User: The target is an HNH endonuclease from Bacteroidota.

Target sequence: MNTKVYYGEKLFDPRWIAKRKHILNRDQFKCVHCKRSEVKLHVHHRQYHIIKRLNVHADPWDYADNLLITLCESCHSKGHRLYEVPIKYI

Starting minibinder: QNSSFFGASAKMLKKLRRLMKKVNELAENLIENSGLSSSEIVDIVHERLKEILEENGLDIADFFSEDDIKMMVREIKEDVKRKRAASQ

In silico complex, binder last:
């Protein structure tokens, strides 16, 4: 039986919602780059992991805290224009 | 309420996961049948997710980055490739 749960569905999982809140709290609910708090904030993966044996993404909550960062929408968008987010096989 | 979204009900999250399955089916269909580039497919999937979330009063930025959408499409593309290889 093939009952694969794709990565996108996991971004609605309570574990991701909790991880995102944990990272926001670590970053004091401020953009790490520009330090604003009165703007919409995004929690960004600094790299993505693919579990080599299964060829699937690691669950979005299953990352070390230092691989996630809080950015405002402006700083988040600028990062996307300058750098591609790396993929690491683990 | 103007802070980051934390308190979606379990009922709403279950609904969104079901709607996400339909978005996955859209992505799979585009990968298999459209001839579009990965970038074009990502844009279509992104817009559809935004529409679904907005219809439910939600902001896509509370759940997804643009990179999350790229990874989602990449995952489905690899799965389609694997299924085709197994059928040969």
């Amino acid at each position: 039986m093939n009952t694969k749960v794709y990565y996108g569905e996991k971004l609605f999982d309570p574990r991701w919602i909790a991880k995102r809140k944990h990272i926001l709290n670590r970053d004091q609910f401020k953009c790490v780059h520009c330090k604003r708090s009165e703007v919409k904030l995004h929690v960004h993966h600094r790299q993505y992991h693919i579990i080599k044996r299964l060829n699937v993404h690691a669950d979005p909550w299953d990352y070390a805290d230092n691989l996630l960062i809080t950015l405002c929408e402006s700083c988040h968008s600028k990062g996307h224009r300058l750098y591609e987010v790396p993929i690491k096989y683990i | 309420q103007n802070s980051s979204f934390f308190g979606a009900s379990a009922k709403m999250l279950k609904k969104l996961r079901r709607l996400m399955k339909k978005v996955n089916e859209l992505a799979e269909n585009l990968i298999e049948n459209s001839g579009l580039s990965s970038s074009e497919i990502v844009d279509i999937v992104h817009e559809r997710l935004k529409e679904i979330l907005e219809e439910n009063g939600l902001d896509i930025a509370d759940f997804f980055s643009e990179d999350d959408i790229k990874m989602m499409v990449r995952e489905i593309k690899e799965d389609v490739k694997r299924k085709r290889a197994a059928s040969q």

Advisor: All structures and binding effects here are computed rather than measured, and would need confirming by experiment.

User: What happens with binder swaps Leu13 to Phe in helix 1 and Leu53 to Tyr in helix 2?

Advisor: Predicted affinity decreases sharply. Phe13 leans more on target Pro14, and Tyr53 still meets target Phe12, but binder Arg17 loses its hydrogen bond to the Phe12 backbone. The bulkier rings may crowd this patch.

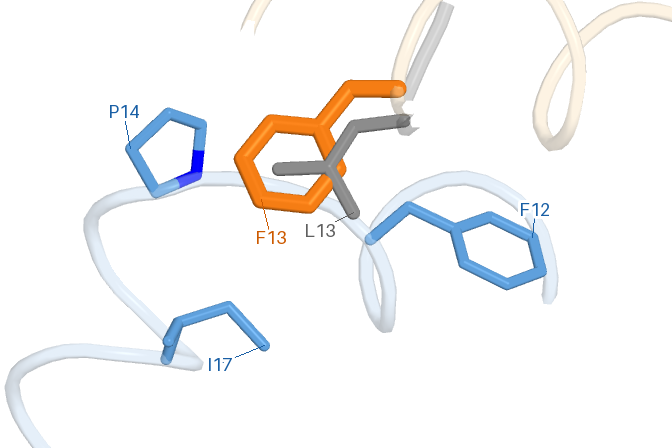
Leu13 to Phe beside target Phe12, Pro14 and Ile17, with the old side chain gray, the new one orange and target residues blue. Dashes in these pictures mark polar contacts in a single prediction; a bond that most other predictions lack is treated as absent in the text.

User: What about Leu16 to Asp in helix 1 and Asp67 to Thr in helix 3?

Advisor: This design is expected to be a weaker binder. Asp16 puts a charge where leucine lay against target Phe12, probably a poor match for that ring. Thr67 gains hydrogen bonds to target Tyr48 but gives up aspartate's bond to His80.

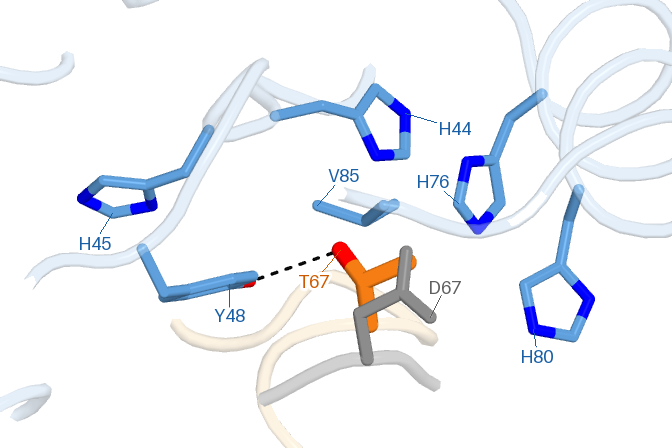
Asp67 to Thr near target Tyr48, His80 and Val85.

User: And Ser65 to Phe, Glu66 to Asp and Met71 to Ala?

Advisor: Together they are predicted to be very damaging. Position 65, in the loop before helix 3, trades a hydrogen bond with target Tyr48 for contact with His42, His44 and His76. Asp66 loses target His80, and little Ala71 no longer reaches target Tyr48 or Ile87. The new packing apparently cannot cover those losses.

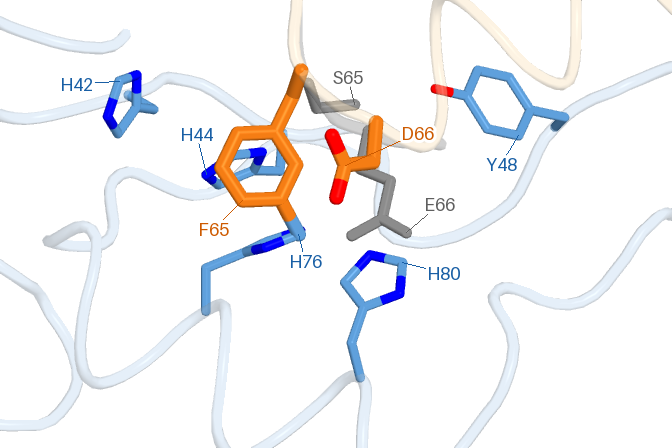
Ser65 to Phe and Glu66 to Asp among target His42, His44, Tyr48, His76 and His80.

User: How do Ser65 to Thr and Asp79 to Val fare?

Advisor: They give a much poorer predicted binder. Thr65 rests on target His42 and His44 without serine's bond to Tyr48. In helix 3, Val79 touches target Thr3 and cannot make aspartate's hydrogen bond to Tyr6. Either loss could matter.

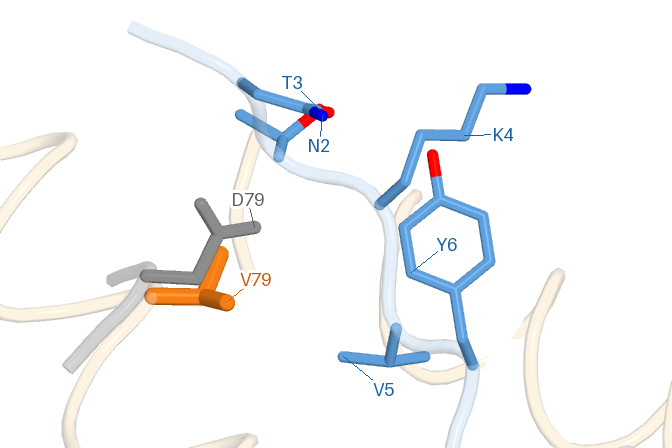
Asp79 to Val beside target Thr3, Lys4 and Tyr6.

User: What of Ser4 to Trp, Glu66 to Met and Glu75 to Tyr?

Advisor: Predicted affinity decreases. Position 4, near the binder's N terminus, only grazes the target either way, and Met66 loses target His80. In helix 3, Tyr75 stays against target Tyr7 and His57 but lacks glutamate's bond to the Tyr7 backbone, which may suit a carboxylate better.

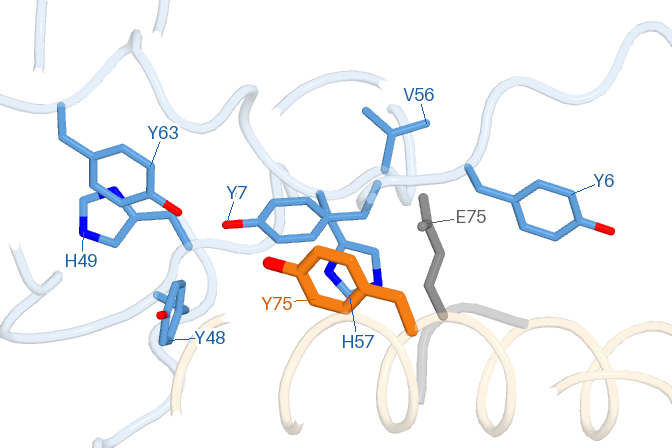
Glu75 to Tyr with target Tyr6, Tyr7 and His57.

User: Suppose the swaps are Asn24 to Tyr, Leu53 to Asn and Asp68 to Ser?

Advisor: That is expected to be a far weaker binder. In helix 3, Asp68 hydrogen-bonds to target Tyr7 and Tyr48, and serine seems too short to bridge them. Polar Asn53 leaves target Phe12, while Tyr24, in helix 1, exchanges a bond to target Glu9 for one to the Gly8 backbone.

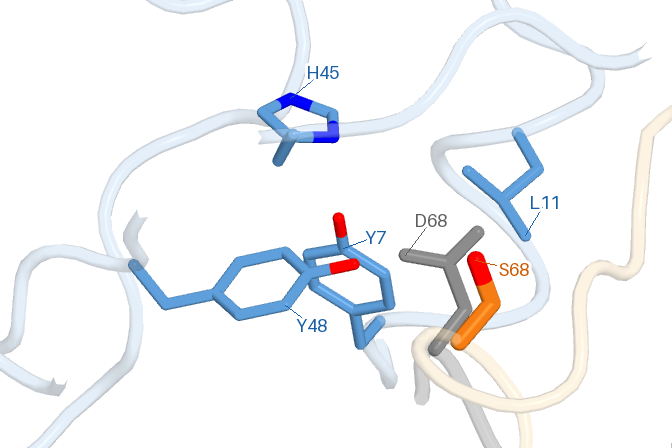
Asp68 to Ser near target Tyr7, Leu11 and Tyr48.

User: What do Ser65 to Leu, Glu78 to Ser and Lys83 to Gln do?

Advisor: Predicted affinity decreases greatly. Like phenylalanine, Leu65 leaves target Tyr48 for the nearby histidines, and binder Asp62 again loses its bonds to target Arg20, suggesting that bulk displaces the loop. In helix 3, Ser78 adds a hydrogen bond to target Asn55, and Gln83 makes no lasting contact.

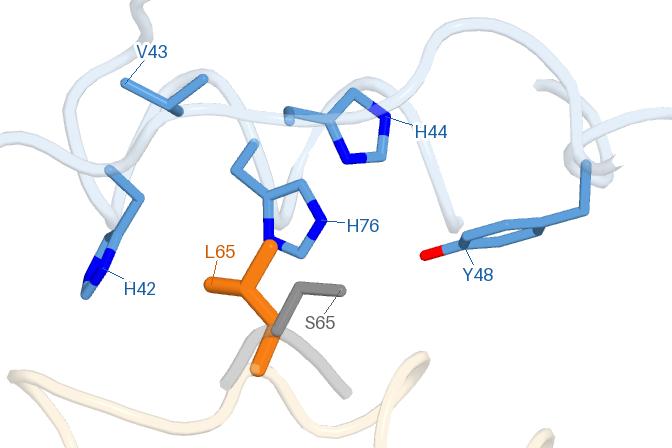
Ser65 to Leu among target His42, His44, Tyr48 and His76.

User: And Asn2 to Gln with Met20 to Gln?

Advisor: This is a better predicted binder and becomes the working design. Near the N terminus, Gln2 newly reaches target Phe29. In helix 1, Gln20 covers target Gly8, Glu9 and Phe12 as methionine did, and its polar tip may suit the neighbouring charge. Neither swap can be credited alone.

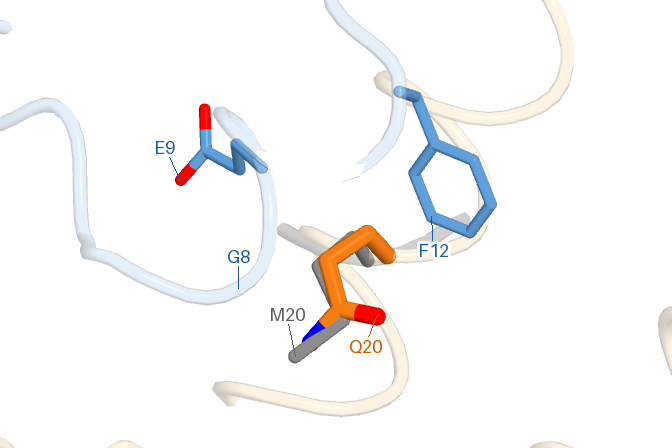
Met20 to Gln against target Gly8, Glu9 and Phe12.

User: On that working design, what about Ala61 to Leu, Asp62 to Gln and Glu75 to Ile?

Advisor: The set is predicted to be severely damaging. In the loop, Leu61 keeps alanine's contacts, but neutral Gln62 forfeits salt bridges to target Arg20 and Lys40. Ile75 preserves the packing without the bond to the target's Tyr7 backbone. The missing carboxylates are a plausible cause.

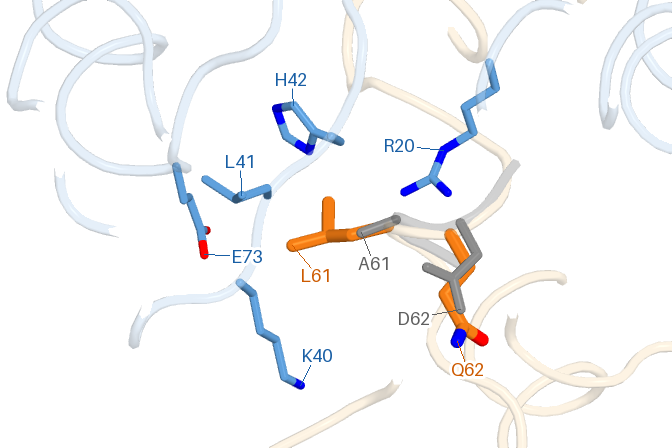
Ala61 to Leu and Asp62 to Gln near target Arg20, Lys40 and His42.

User: How about Gln20 to Trp and Asp68 to Leu?

Advisor: A much poorer predicted binder results. Its placement on the target is too uncertain to read contacts from. Tryptophan may be too large beside target Gly8, and a leucine side chain cannot reproduce aspartate's hydrogen bonds to target Tyr7 and Tyr48.

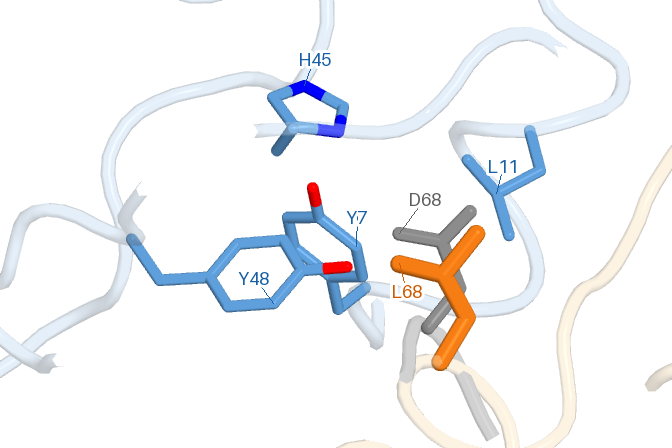
Asp68 to Leu with target Tyr7, Leu11 and Tyr48.

User: What follows from Ser3 to Leu, Asp43 to Ser and Glu51 to Arg?

Advisor: They are predicted to be tolerated, without gain, so the working design stays. Ser3 only brushed target Arg20, and Leu3 has no stable partner. Positions 43 and 51, in helix 2, remain off the interface, which probably explains the indifference.

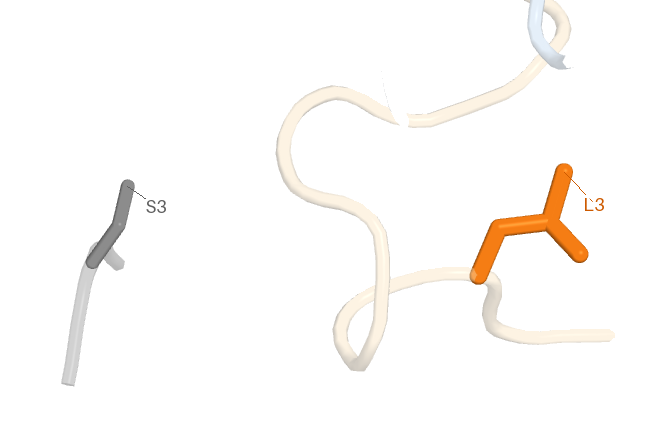
Ser3 to Leu, with the old binder laid onto the new pose and no target residue near enough to draw.

User: And Leu13 to Pro, Phe63 to Leu and Phe64 to Tyr?

Advisor: Predicted affinity decreases steeply. Pro13 loses target Pro14 and may distort helix 1, where binder Arg17 and Gln20 both let go of target Phe12. In the loop, Leu63 keeps target Phe12 but loses Ile17 and Trp16, although Tyr64 adds a hydrogen bond to the target's Gly8 backbone.

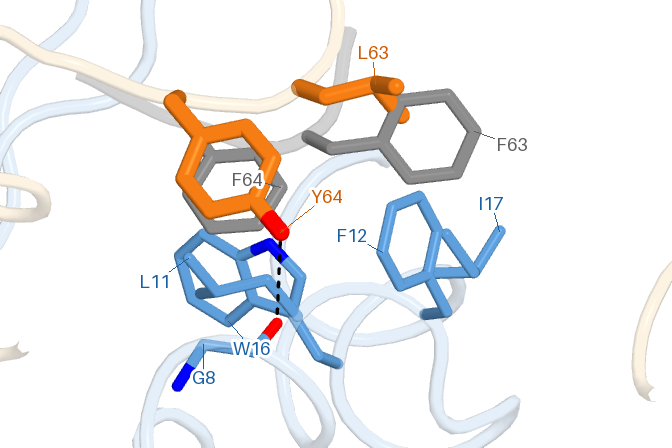
Phe63 to Leu and Phe64 to Tyr beside target Gly8, Leu11, Phe12, Trp16 and Ile17.

User: What about Leu16 to Ile, Asp68 to Ala and Glu75 to Met?

Advisor: This design is expected to be a much weaker binder. Ile16 still touches target Phe12. Ala68 keeps only its backbone bond to target Tyr48, and Met75 loses the bond to the target's Tyr7 backbone. Nonpolar side chains again seem poor substitutes for these acids.

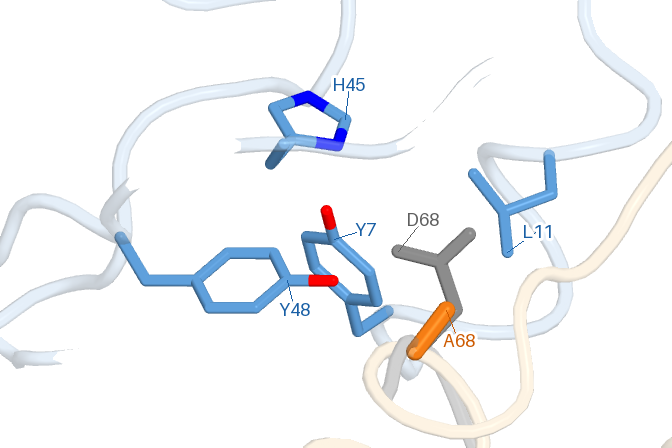
Asp68 to Ala near target Tyr7, Leu11 and Tyr48.

User: How do Gln2 to Asn, Ala10 to Lys and Ile76 to Leu compare?

Advisor: Predicted affinity holds about level, and none is kept. Lys10, in helix 1, stays clear of the target, while Leu76, in helix 3, takes over isoleucine's contact with target Tyr6. Asn2 gives up target Phe29, hinting that this contact is dispensable.

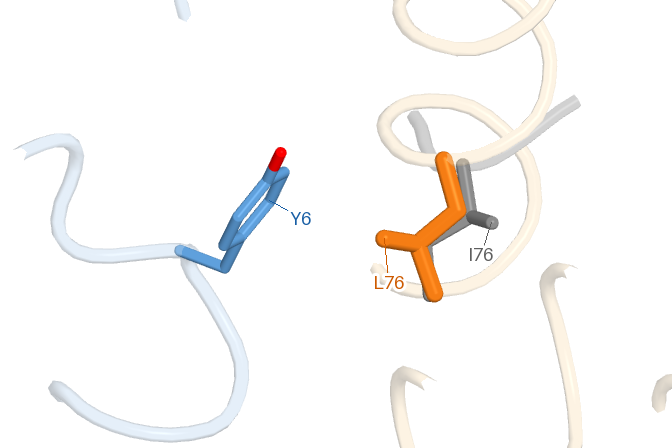
Ile76 to Leu against target Tyr6.

User: And Leu16 to Tyr with Asp67 to Ser?

Advisor: The pair is predicted to be damaging. Tyr16 stays on target Phe12, but binder Arg17 loses hold of that residue, perhaps pushed aside by the larger ring. Ser67 gains a hydrogen bond to target Tyr48 while losing His80 and Val85.

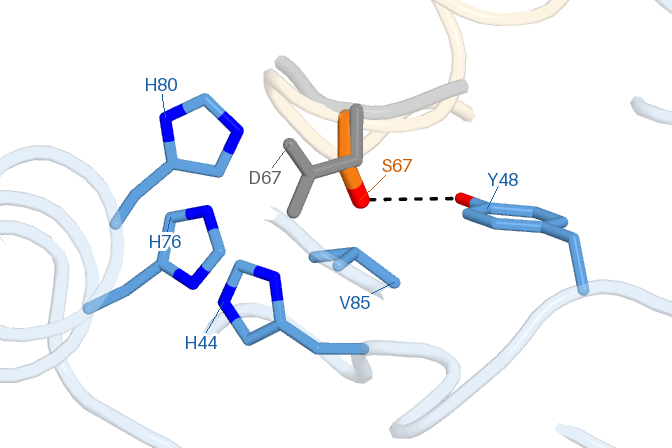
Asp67 to Ser near target Tyr48, His80 and Val85.

User: What happens with Ser3 to Asn, Leu53 to Val and Asp59 to Glu?

Advisor: This is a comparable predicted binder, and the working design is unchanged. Asn3 only skims the target, and Val53 maintains the hydrophobic contact with target Phe12. In the loop, Glu59 touches target Lys40 without the former salt bridge, which therefore seems optional.

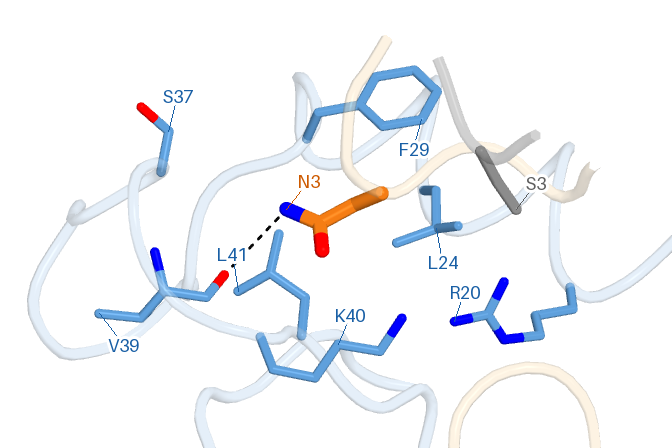
Ser3 to Asn with target Arg20, Leu24, Phe29, Ser37 and Leu41.

User: What of Leu16 to Asp, Glu66 to Asp and Asp67 to Phe?

Advisor: Predicted affinity decreases by a wide margin. Asp66 and Phe67 add packing against target His76, though the hydrogen bond to His80 goes. Asp16 again sets a charge against target Phe12, and binder Arg17 again detaches from it, possibly outweighing the added packing.

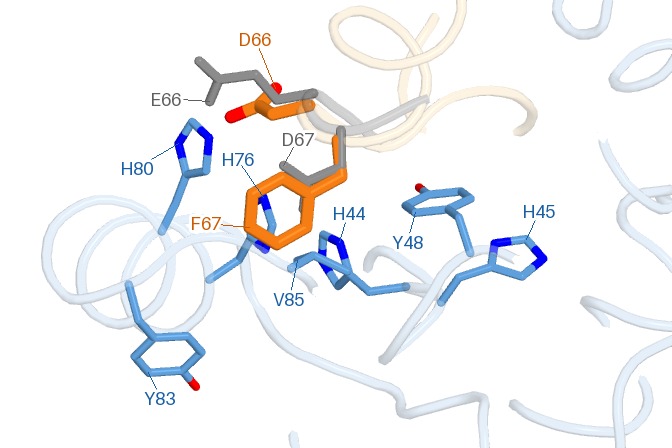
Glu66 to Asp and Asp67 to Phe among target Tyr48, His76, His80 and Val85.

User: How about Lys21 to Arg and Glu66 to Asp?

Advisor: The pair is predicted to be tolerated, with no real change, and is not carried forward. In helix 1, Arg21 preserves the positive charge and the salt bridge to target Glu9. Either acid at 66 merely grazes target His76.

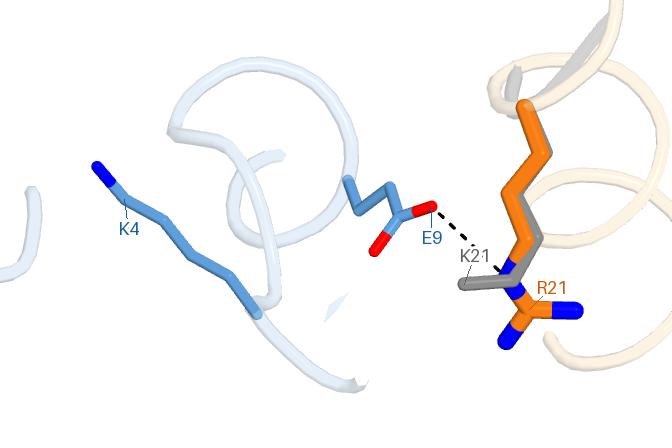
Lys21 to Arg beside target Lys4 and Glu9.

User: And Phe64 to Met, Asp67 to Gly and Asp79 to Arg?

Advisor: Predicted affinity increases, making this the working design. Met64 retains hydrophobic contact with target Leu11 and Phe12. Gly67 sheds aspartate's contacts and bonds through its backbone to target Tyr48, perhaps allowing a closer approach. Arg79 still lies on target Tyr6 but loses the hydrogen bond there and the salt bridge to target Lys4. These contacts do not clearly explain the gain.

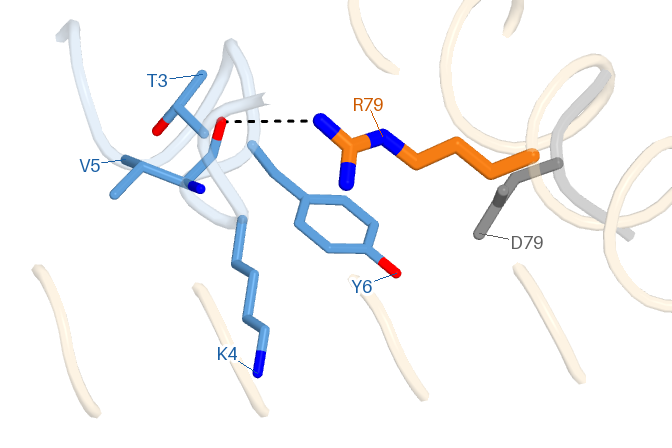
Asp79 to Arg beside target Thr3, Lys4, Val5 and Tyr6.

User: Which design is best overall?

Advisor: The best predicted binder carries Asn2 to Gln, Met20 to Gln, Phe64 to Met, Asp67 to Gly and Asp79 to Arg, and its modelled interface is confident.

Final sequence: QQSSFFGASAKMLKKLRRLQKKVNELAENLIENSGLSSSEIVDIVHERLKEILEENGLDIADFMSEGDIKMMVREIKERVKRKRAASQ

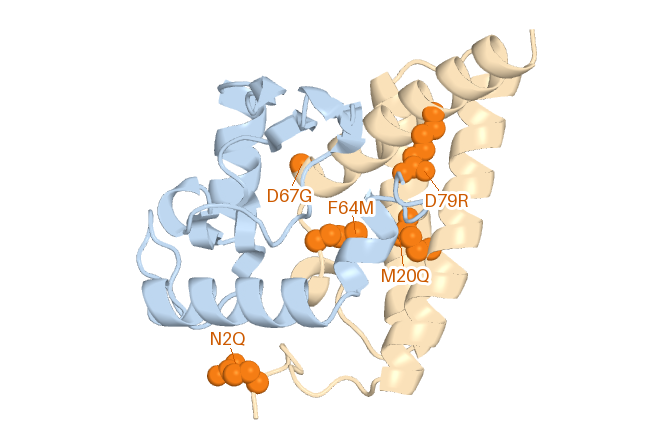
The whole final complex, with the target pale blue, the binder pale orange and side chains that differ from the start as orange spheres.

User: So what does this target want from a binder?

Advisor: Since the swaps come in groups, each position's role is an inference. The predictions favor hydrophobic cover around target Phe12: leucine at binder positions 13 and 16, leucine or valine at 53, Phe63, and methionine or phenylalanine at 64, with Gln20 alongside. Every design that loses the bond from binder Arg17 to the target's Phe12 backbone is a poorer predicted binder.

They also favor specific polar partners: binder Asp68 bridging target Tyr7 and Tyr48, Glu75 bonding to the target's Tyr7 backbone, Asp62 pairing with target Arg20, and a positive charge at 21 facing target Glu9. Small residues suit binder positions 65 and 67, while the long Met71 reaches target Tyr48, His57 and Ile87.

The predictions argue against charge or an aromatic ring at binder position 16, proline at 13, added bulk at 65, and removing the acids at 62, 68 and 75.